# Mutating a nanobody against a core-binding domain protein

The target is a core-binding (CB) domain-containing protein from Candidatus Bathyarchaeota archaeon.

Target sequence: MGIYDYEERLRWYRRIIKHLRNSGLALRFLDHLAVLGLSVARISKYASHLPALLRVIDFDLADATREYVERVVAWINSQPYKEWTKHDKKLVLRKLIQYAKYGSCEKRG

Starting nanobody sequence: EVQLVESGGGLVQPGGSLTLSCAASGFTYSDDIMAWYRQAPGKKRELVAAILDPSVITYMDSVKGRFTISRDNAKNSVYLQMNSLRAEDTAVYYCARLDSDEGDLVSWGQGTLVTVSS

Modelled complex:
């Protein structure tokens, strides 16, 4: 039962994500990361942040506006997360929005 | 903080019921996913149930309709109600915390043994 079972953990995250708003787009985003060449471990880390983000996102991702995204960023900043966690959730949010708008996202940002 | 303590395991006959409890200490994130895994001897660990909140719950197919996961954030606790137990449910059950900070560490308890035997 080690941290190395990233495939199983990714399956868990995908199951949870299916219940959330924007789930279809979020799951395709994770598949897209595999196309970009990210390891299963890296994809699992992206997936680990999606449930919290998708709960807060109360709009269709394809219709995202700067104001809507800023509200999500403000929510992230208000949480008692570590600074690294805040940074990573914002990075995941940015890439998710890029994917939702353009069908792709940059590998690293 | 990564302290998870499971309890409630034991010996039960097929068709019986058990309630597993998991007490968590040292964390307060209501948006962490909490889960129950199980591992039978010689088999890989498998997800049994996971909960983010009462409206976002998932179960493995073989326990759906028989097991119920719940959480009480005020008590920092997670529960697994197991009904209609079968021999194949025999395993060590582990409470787990998913989705944390940058490290994305899965925190595990020590496990509680459930034996379903006639």

All structures and binding changes here come from a computational model's assessment of predicted interfaces, not from measurement.

Round 1. For the D31N, D53S and L98I variant, the interface is predicted to bind worse than in the starting design. Originally, Asp31 in CDR1 hydrogen-bonds to target Tyr81, Asp53 in CDR2 forms a salt bridge with target Arg55, and Leu98 in CDR3 grazes target Tyr13. Removing the carboxylates may be costly, but the variant cannot be placed reliably and no single mutation can be blamed. The starting design remains the running best.

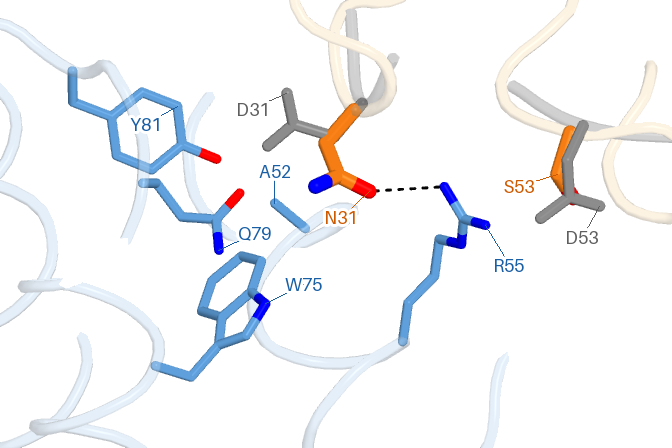
D31N and D53S near target Ala52, Arg55 and Tyr81, with old side chains in gray, new ones in orange and target residues in blue. Dashes in these pictures mark polar contacts in a single prediction; the text goes by what most predictions agree on, which may be fewer bonds.

Round 2. Relative to the running best, T58R makes the predicted interaction weaker. Thr58 in CDR2 rests against target Ile16, and a long, charged arginine plausibly suits that nonpolar neighbor poorly. The variant's position on the target is too uncertain to confirm this, and threonine stays.

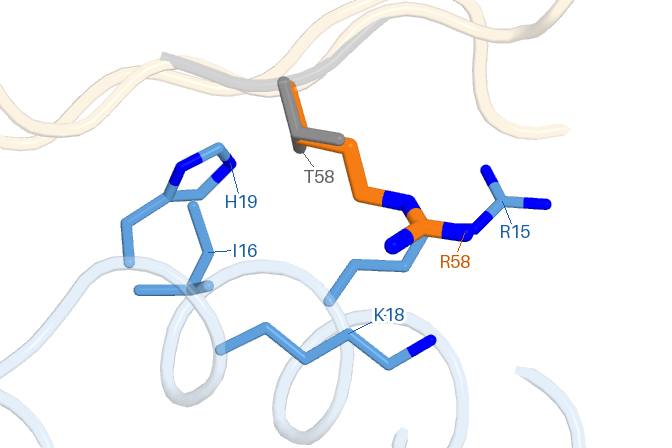
T58R laid onto the earlier design's pose, near target Arg15, Ile16, Lys18 and His19.

Round 3. Following Y29M, E102Y and D104S, the target is expected to be bound far worse than by the running best. In that design, binder Tyr29 hydrogen-bonds to the backbone of target Pro80, Glu102 lies against target Trp84, and Asp104 forms a salt bridge with target Arg9. Methionine lacks tyrosine's hydroxyl and serine lacks aspartate's charge, but without a dependable structure these are only possible causes. None of the mutations is kept.

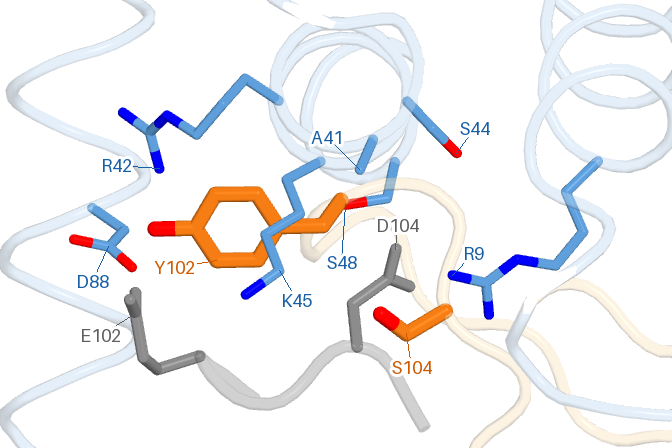
E102Y and D104S laid onto the earlier design's pose, near target Arg9, Ser44, Lys45 and Ser48.

Round 4. For the Y29R, I57T and T58V variant, predicted binding is far better. Arg29 in CDR1 stays against target Pro80 and Tyr81 but moves its hydrogen bond to target Gln79. Thr57, like isoleucine before it, only brushes target His19. Val58 replaces a hydroxyl with a methyl group and meets target Arg15 as well as Ile16. Elsewhere, binder Ser30, Leu52 and Ser100 gain contacts, while Asp31 and Asp53 lose some packing. This round alone cannot divide the credit, and all three mutations enter the running best.

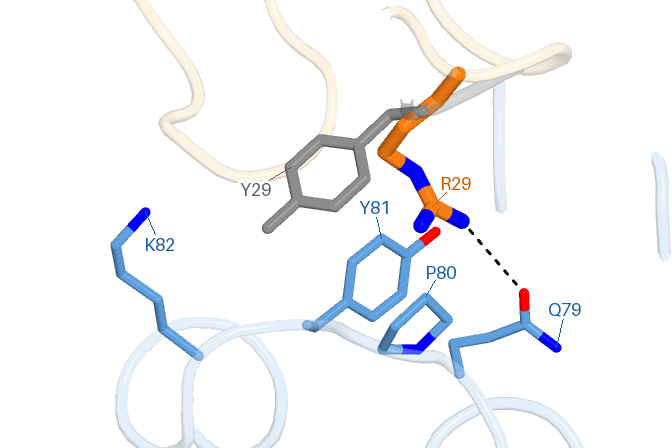
Y29R beside target Gln79, Pro80, Tyr81 and Lys82.

Round 5. Relative to the running best, L98F makes the modelled interaction stronger. Leu98 lies against target Trp12 and Tyr13, whereas Phe98 meets target Arg9 and Tyr13. A flat aromatic ring may fit better against arginine and tyrosine, which both have planar groups. Binder Thr57 and Ser100 also gain hydrogen bonds to target His19 and Lys89, respectively. Phe98 is carried forward.

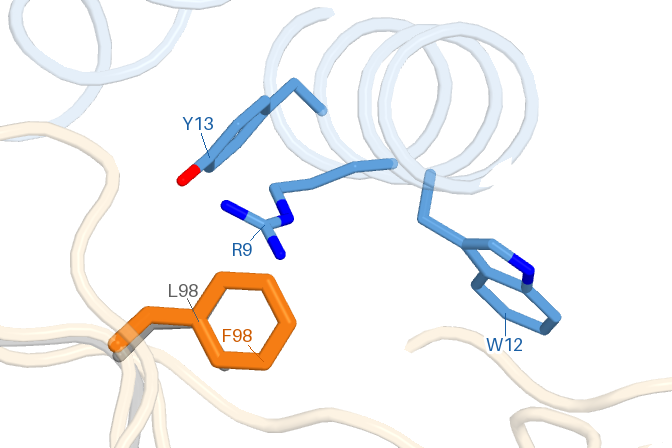
L98F beside target Arg9, Trp12 and Tyr13.

Round 6. Following T28I, T57I and F98I, the target is predicted to be bound worse than by the running best. Binder position 28 has no lasting target contact with either side chain. Ile57 loses the backbone hydrogen bond to target His19, and Ile98 keeps target Tyr13 but gives up Arg9. The result fits a preference for a ring at 98 without isolating it, and the set is dropped.

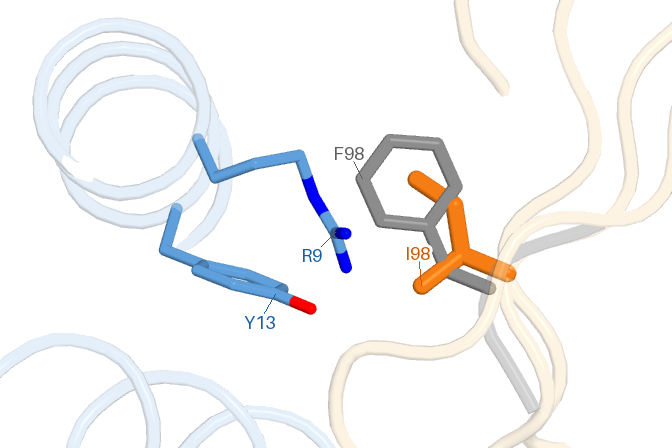
F98I beside target Arg9 and Tyr13.

Round 7. For the R29H, Y59V and G103L variant, computed binding is far worse. His29 bonds to the backbone of target Pro80 instead of to Gln79, and Val59 loses the backbone hydrogen bond that Tyr59 makes to target Arg15. Where glycine only skims the surface, Leu103 gains contacts with target Arg9, Ser48 and His49, but binder Ile33 and Val56 both lose target Ile16. The losses apparently outweigh the gains, and the running best stands.

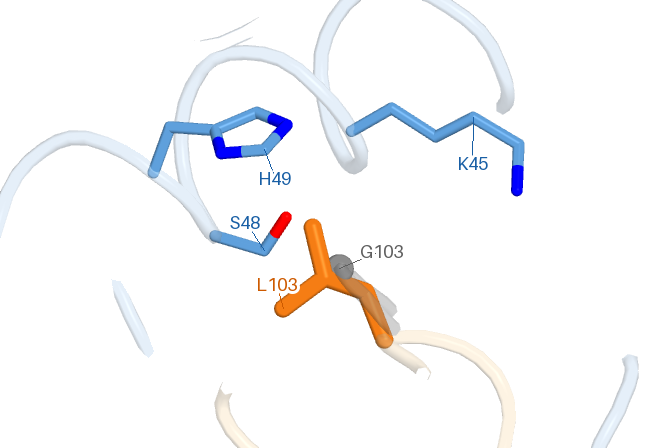
G103L beside target Lys45, Ser48 and His49.

Round 8. Relative to the running best, D53S makes the predicted interaction weaker. Asp53 sits against target Arg55 and pairs with its charge, while the shorter, neutral serine scarcely reaches it. The salt bridge between binder Asp104 and target Arg9 also disappears, so the cost may not be wholly local. Aspartate is retained.

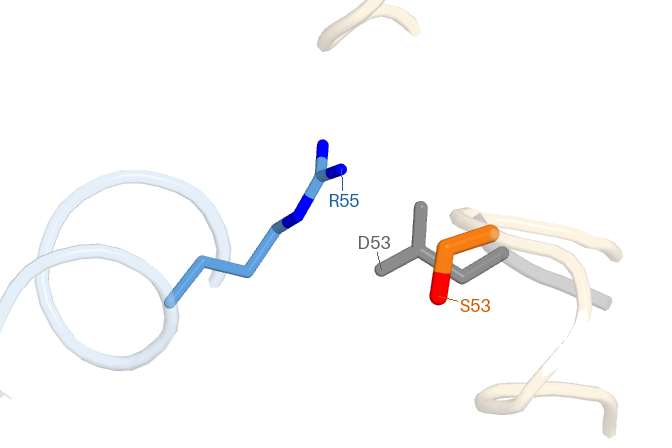
D53S beside target Arg55.

Round 9. Following D101E, the target is expected to be bound far worse than by the running best. Asp101 in CDR3 hydrogen-bonds to the backbone of target Lys82 and holds target Thr85 through both side chain and backbone. Glutamate keeps the side-chain bonds but loses the one from its own backbone, and binder Asp31, Phe98 and Ser100 lose contacts too. The charge is unchanged, so the extra methylene probably displaces a closely fitted loop. Asp101 stays.

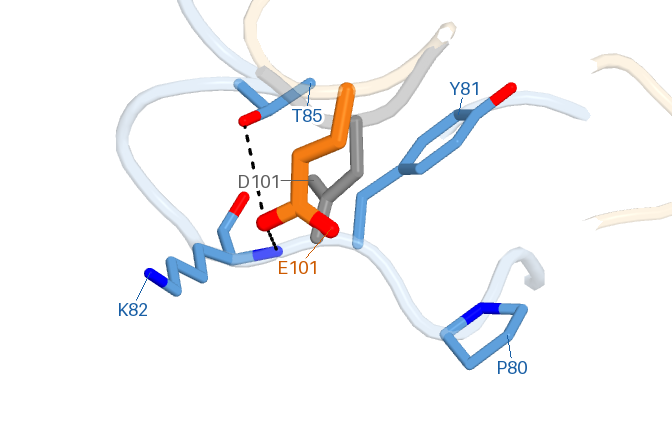
D101E beside target Pro80, Tyr81, Lys82 and Thr85.

Round 10. For the V58M variant, the interface is predicted to bind far worse. Both side chains contact target Trp12, Arg15 and Ile16, so the immediate partners do not explain the difference. Despite some gains elsewhere, binder Arg29, Thr57 and Phe98 lose contacts with target Pro80, His19 and Tyr13, respectively. The longer methionine may alter how the nanobody seats, and valine is kept.

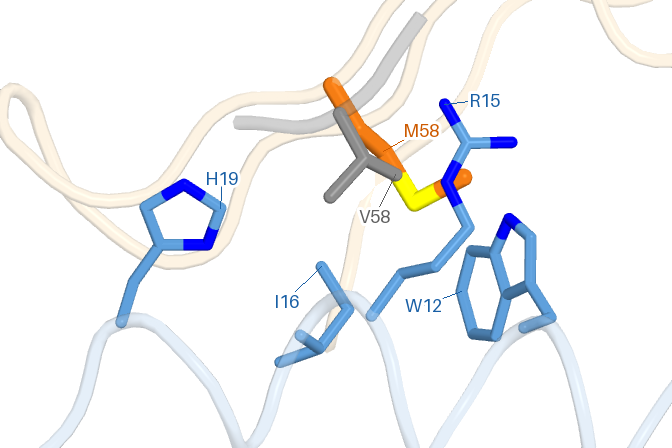
V58M beside target Trp12, Arg15, Ile16 and His19.

Round 11. Relative to the running best, S100Y, D104I and V106M make the computed interaction far weaker. Tyr100 loses serine's hydrogen bonds to target Lys89. Ile104 reaches target Tyr4 and keeps a backbone bond to target Arg9, but cannot reproduce aspartate's salt bridge there or its hydrogen bonds to target Tyr13 and Ser44. Met106 loses a marginal contact with the same arginine. The loss of this polar CDR3 network is the likely cause, and the variant is set aside.

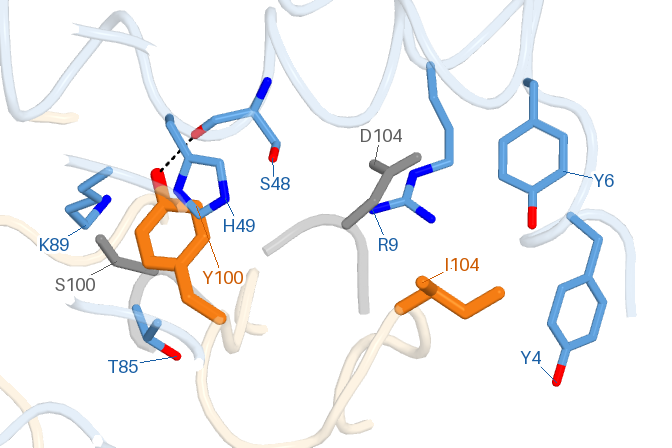
D104I and S100Y near target Tyr4, Arg9, Ser48, His49, Thr85 and Lys89.

Round 12. Following S30Y, L52R and V58D, the target is predicted to be bound far worse than by the running best. Beforehand, the backbone of Ser30 bonds to target Arg55, Leu52 lies against target Leu20 and Arg55, and Val58 sits by target Trp12, Arg15 and Ile16. Burying charges at these two hydrophobic positions could be costly, although the model finds no trustworthy placement for the variant. Nothing is carried forward.

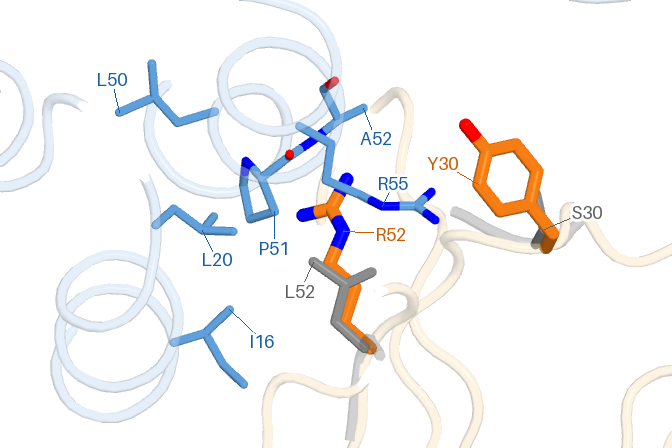
L52R and S30Y laid onto the earlier design's pose, near target Leu20, Pro51, Ala52 and Arg55.

Round 13. For the R29I variant, modelled binding is far worse. Arg29 reaches target Gln79, Pro80 and Tyr81, whereas isoleucine makes no persistent contact. Nearby, binder Asp31 loses its hold on target Ala52 and Tyr81. A branched, nonpolar side chain seems unable to engage this target loop, and arginine stays.

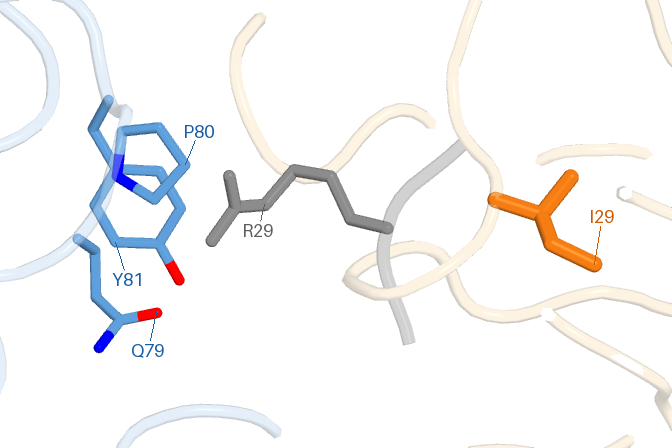
R29I near target Gln79, Pro80 and Tyr81.

Round 14. Relative to the running best, D104H makes the predicted interaction weaker. Histidine preserves the backbone hydrogen bond to target Arg9 but loses the salt bridge and the bonds to target Tyr13 and Ser44. New backbone bonds from binder Gly103 evidently do not compensate. This single mutation suggests that the site favors a compact carboxylate, and Asp104 remains.

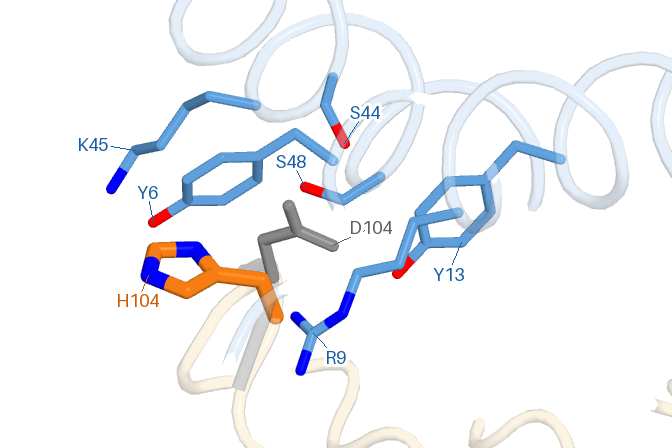
D104H among target Arg9, Tyr13, Ser44, Lys45 and Ser48.

Round 15. Following R29S, the target is expected to be bound worse than by the running best. Serine can form hydrogen bonds but appears too short to replace arginine's contacts with target Gln79, Pro80 and Tyr81. Binder Asp31 keeps its contacts this time, which may be why the penalty is smaller than with isoleucine. The mutation is not kept.

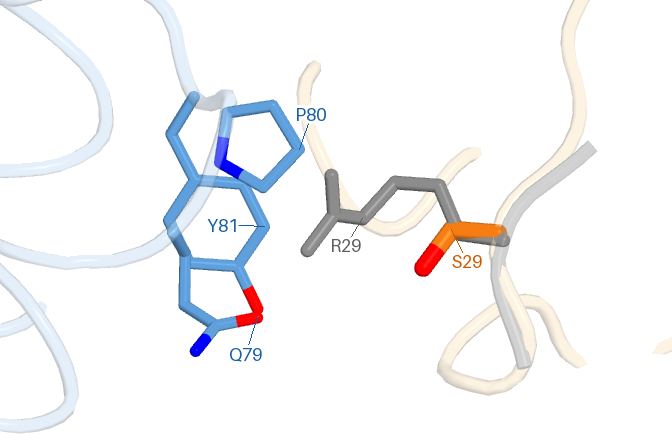
R29S near target Gln79, Pro80 and Tyr81.

Round 16. For the T28I variant, the interface is predicted to bind better. Neither side chain at this CDR1 position contacts the target consistently, so the effect is presumably indirect. Binder Ser100 gains a hydrogen bond to target Tyr81, binder Asp53 trades its salt bridge with target Arg55 for a backbone hydrogen bond, and binder Arg29 and Thr57 lose contacts. These mixed changes do not clearly explain the gain. Ile28 joins the running best, showing that a mutation from an unfavorable set, as in round 6, can help on its own.

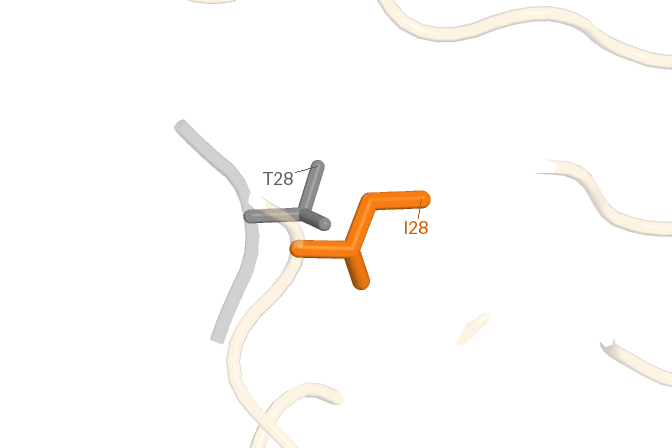
T28I, with no target residue close enough to be drawn.

Round 17. Relative to the running best, R29Y makes the computed interaction far weaker. Tyrosine still lies against target Tyr81, but bonds to the backbone of target Pro80 in place of Gln79. Binder Met60 loses target Trp12, and binder Ser100 loses its bond to target Tyr81. This isolated reversal suggests that arginine contributes to the gain in round 4, and Arg29 is retained.

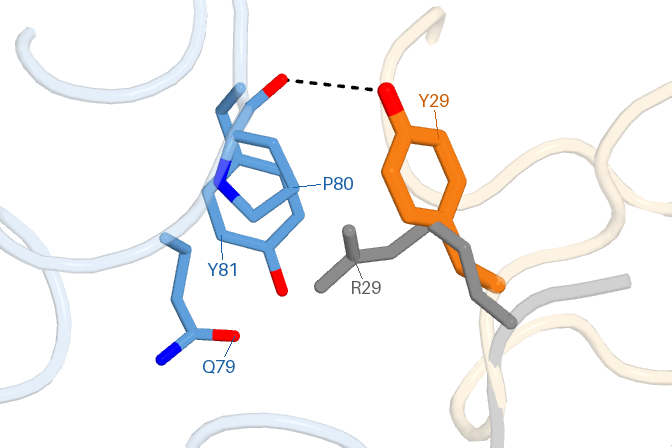
R29Y beside target Gln79, Pro80 and Tyr81.

Round 18. Following R29H, T57I and Y59N, the target is predicted to be bound far worse than by the running best. His29 keeps the hydrogen bond to target Gln79 but leans on target Pro80 instead of Tyr81. Ile57 still grazes target His19, and Asn59 preserves the backbone bond to target Arg15. These small local changes explain little, although packing lost by binder Ile33, Met60 and Phe98 may contribute. The set is discarded.

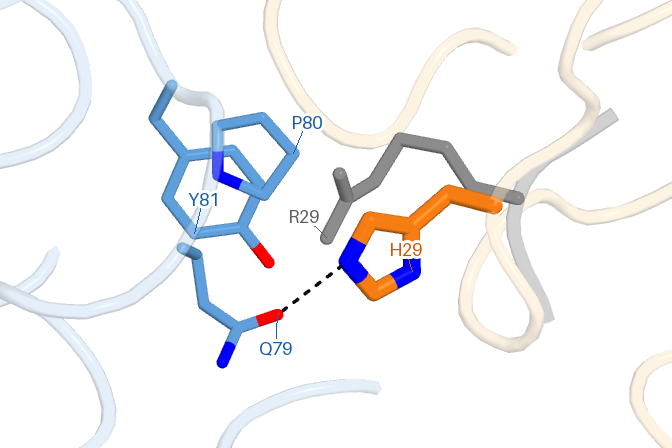
R29H beside target Gln79, Pro80 and Tyr81.

The best design overall comes from round 16 and carries T28I, Y29R, I57T, T58V and L98F. Its interface is modelled with confidence, and it is predicted to bind far better than the starting nanobody.

Final sequence: EVQLVESGGGLVQPGGSLTLSCAASGFIRSDDIMAWYRQAPGKKRELVAAILDPSVTVYMDSVKGRFTISRDNAKNSVYLQMNSLRAEDTAVYYCARFDSDEGDLVSWGQGTLVTVSS

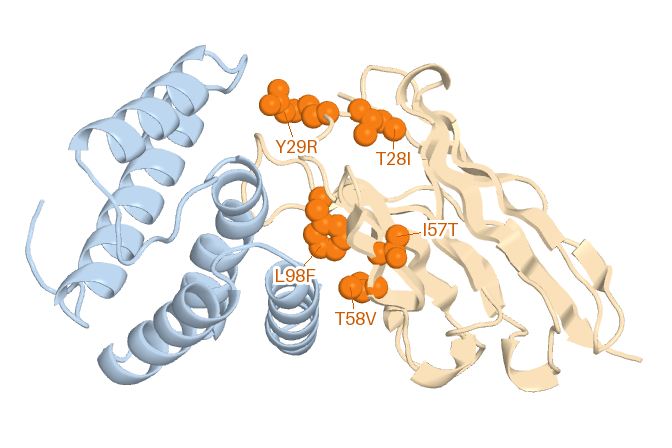
The whole final complex, with the target in pale blue, the binder in pale orange and side chains that differ from the start as orange spheres.

Against this target, the predictions favor polar side chains of a particular reach. Binder position 29 does best with arginine, which spans target Gln79 and Tyr81. In CDR3, Asp101 fits target Lys82 and Thr85, Asp104 ties together target Arg9, Tyr13 and Ser44, and Ser100 bonds to target Tyr81 and Lys89, although that serine is never tested alone. Aspartate is also preferred to serine at binder position 53, facing target Arg55, even though the final model lacks their salt bridge.

Along the target helix bearing Arg9, Trp12, Tyr13 and Ile16, the predictions favor an aromatic ring at binder position 98 and a compact, nonpolar valine at 58, alongside the unmutated binder residues Ile33, Leu47 and Val56. Isoleucine at binder position 28 appears to help indirectly. The changes they discourage are long or charged side chains at 58, extra length at 101, loss of the carboxylate at 104, and shorter or aromatic replacements for Arg29.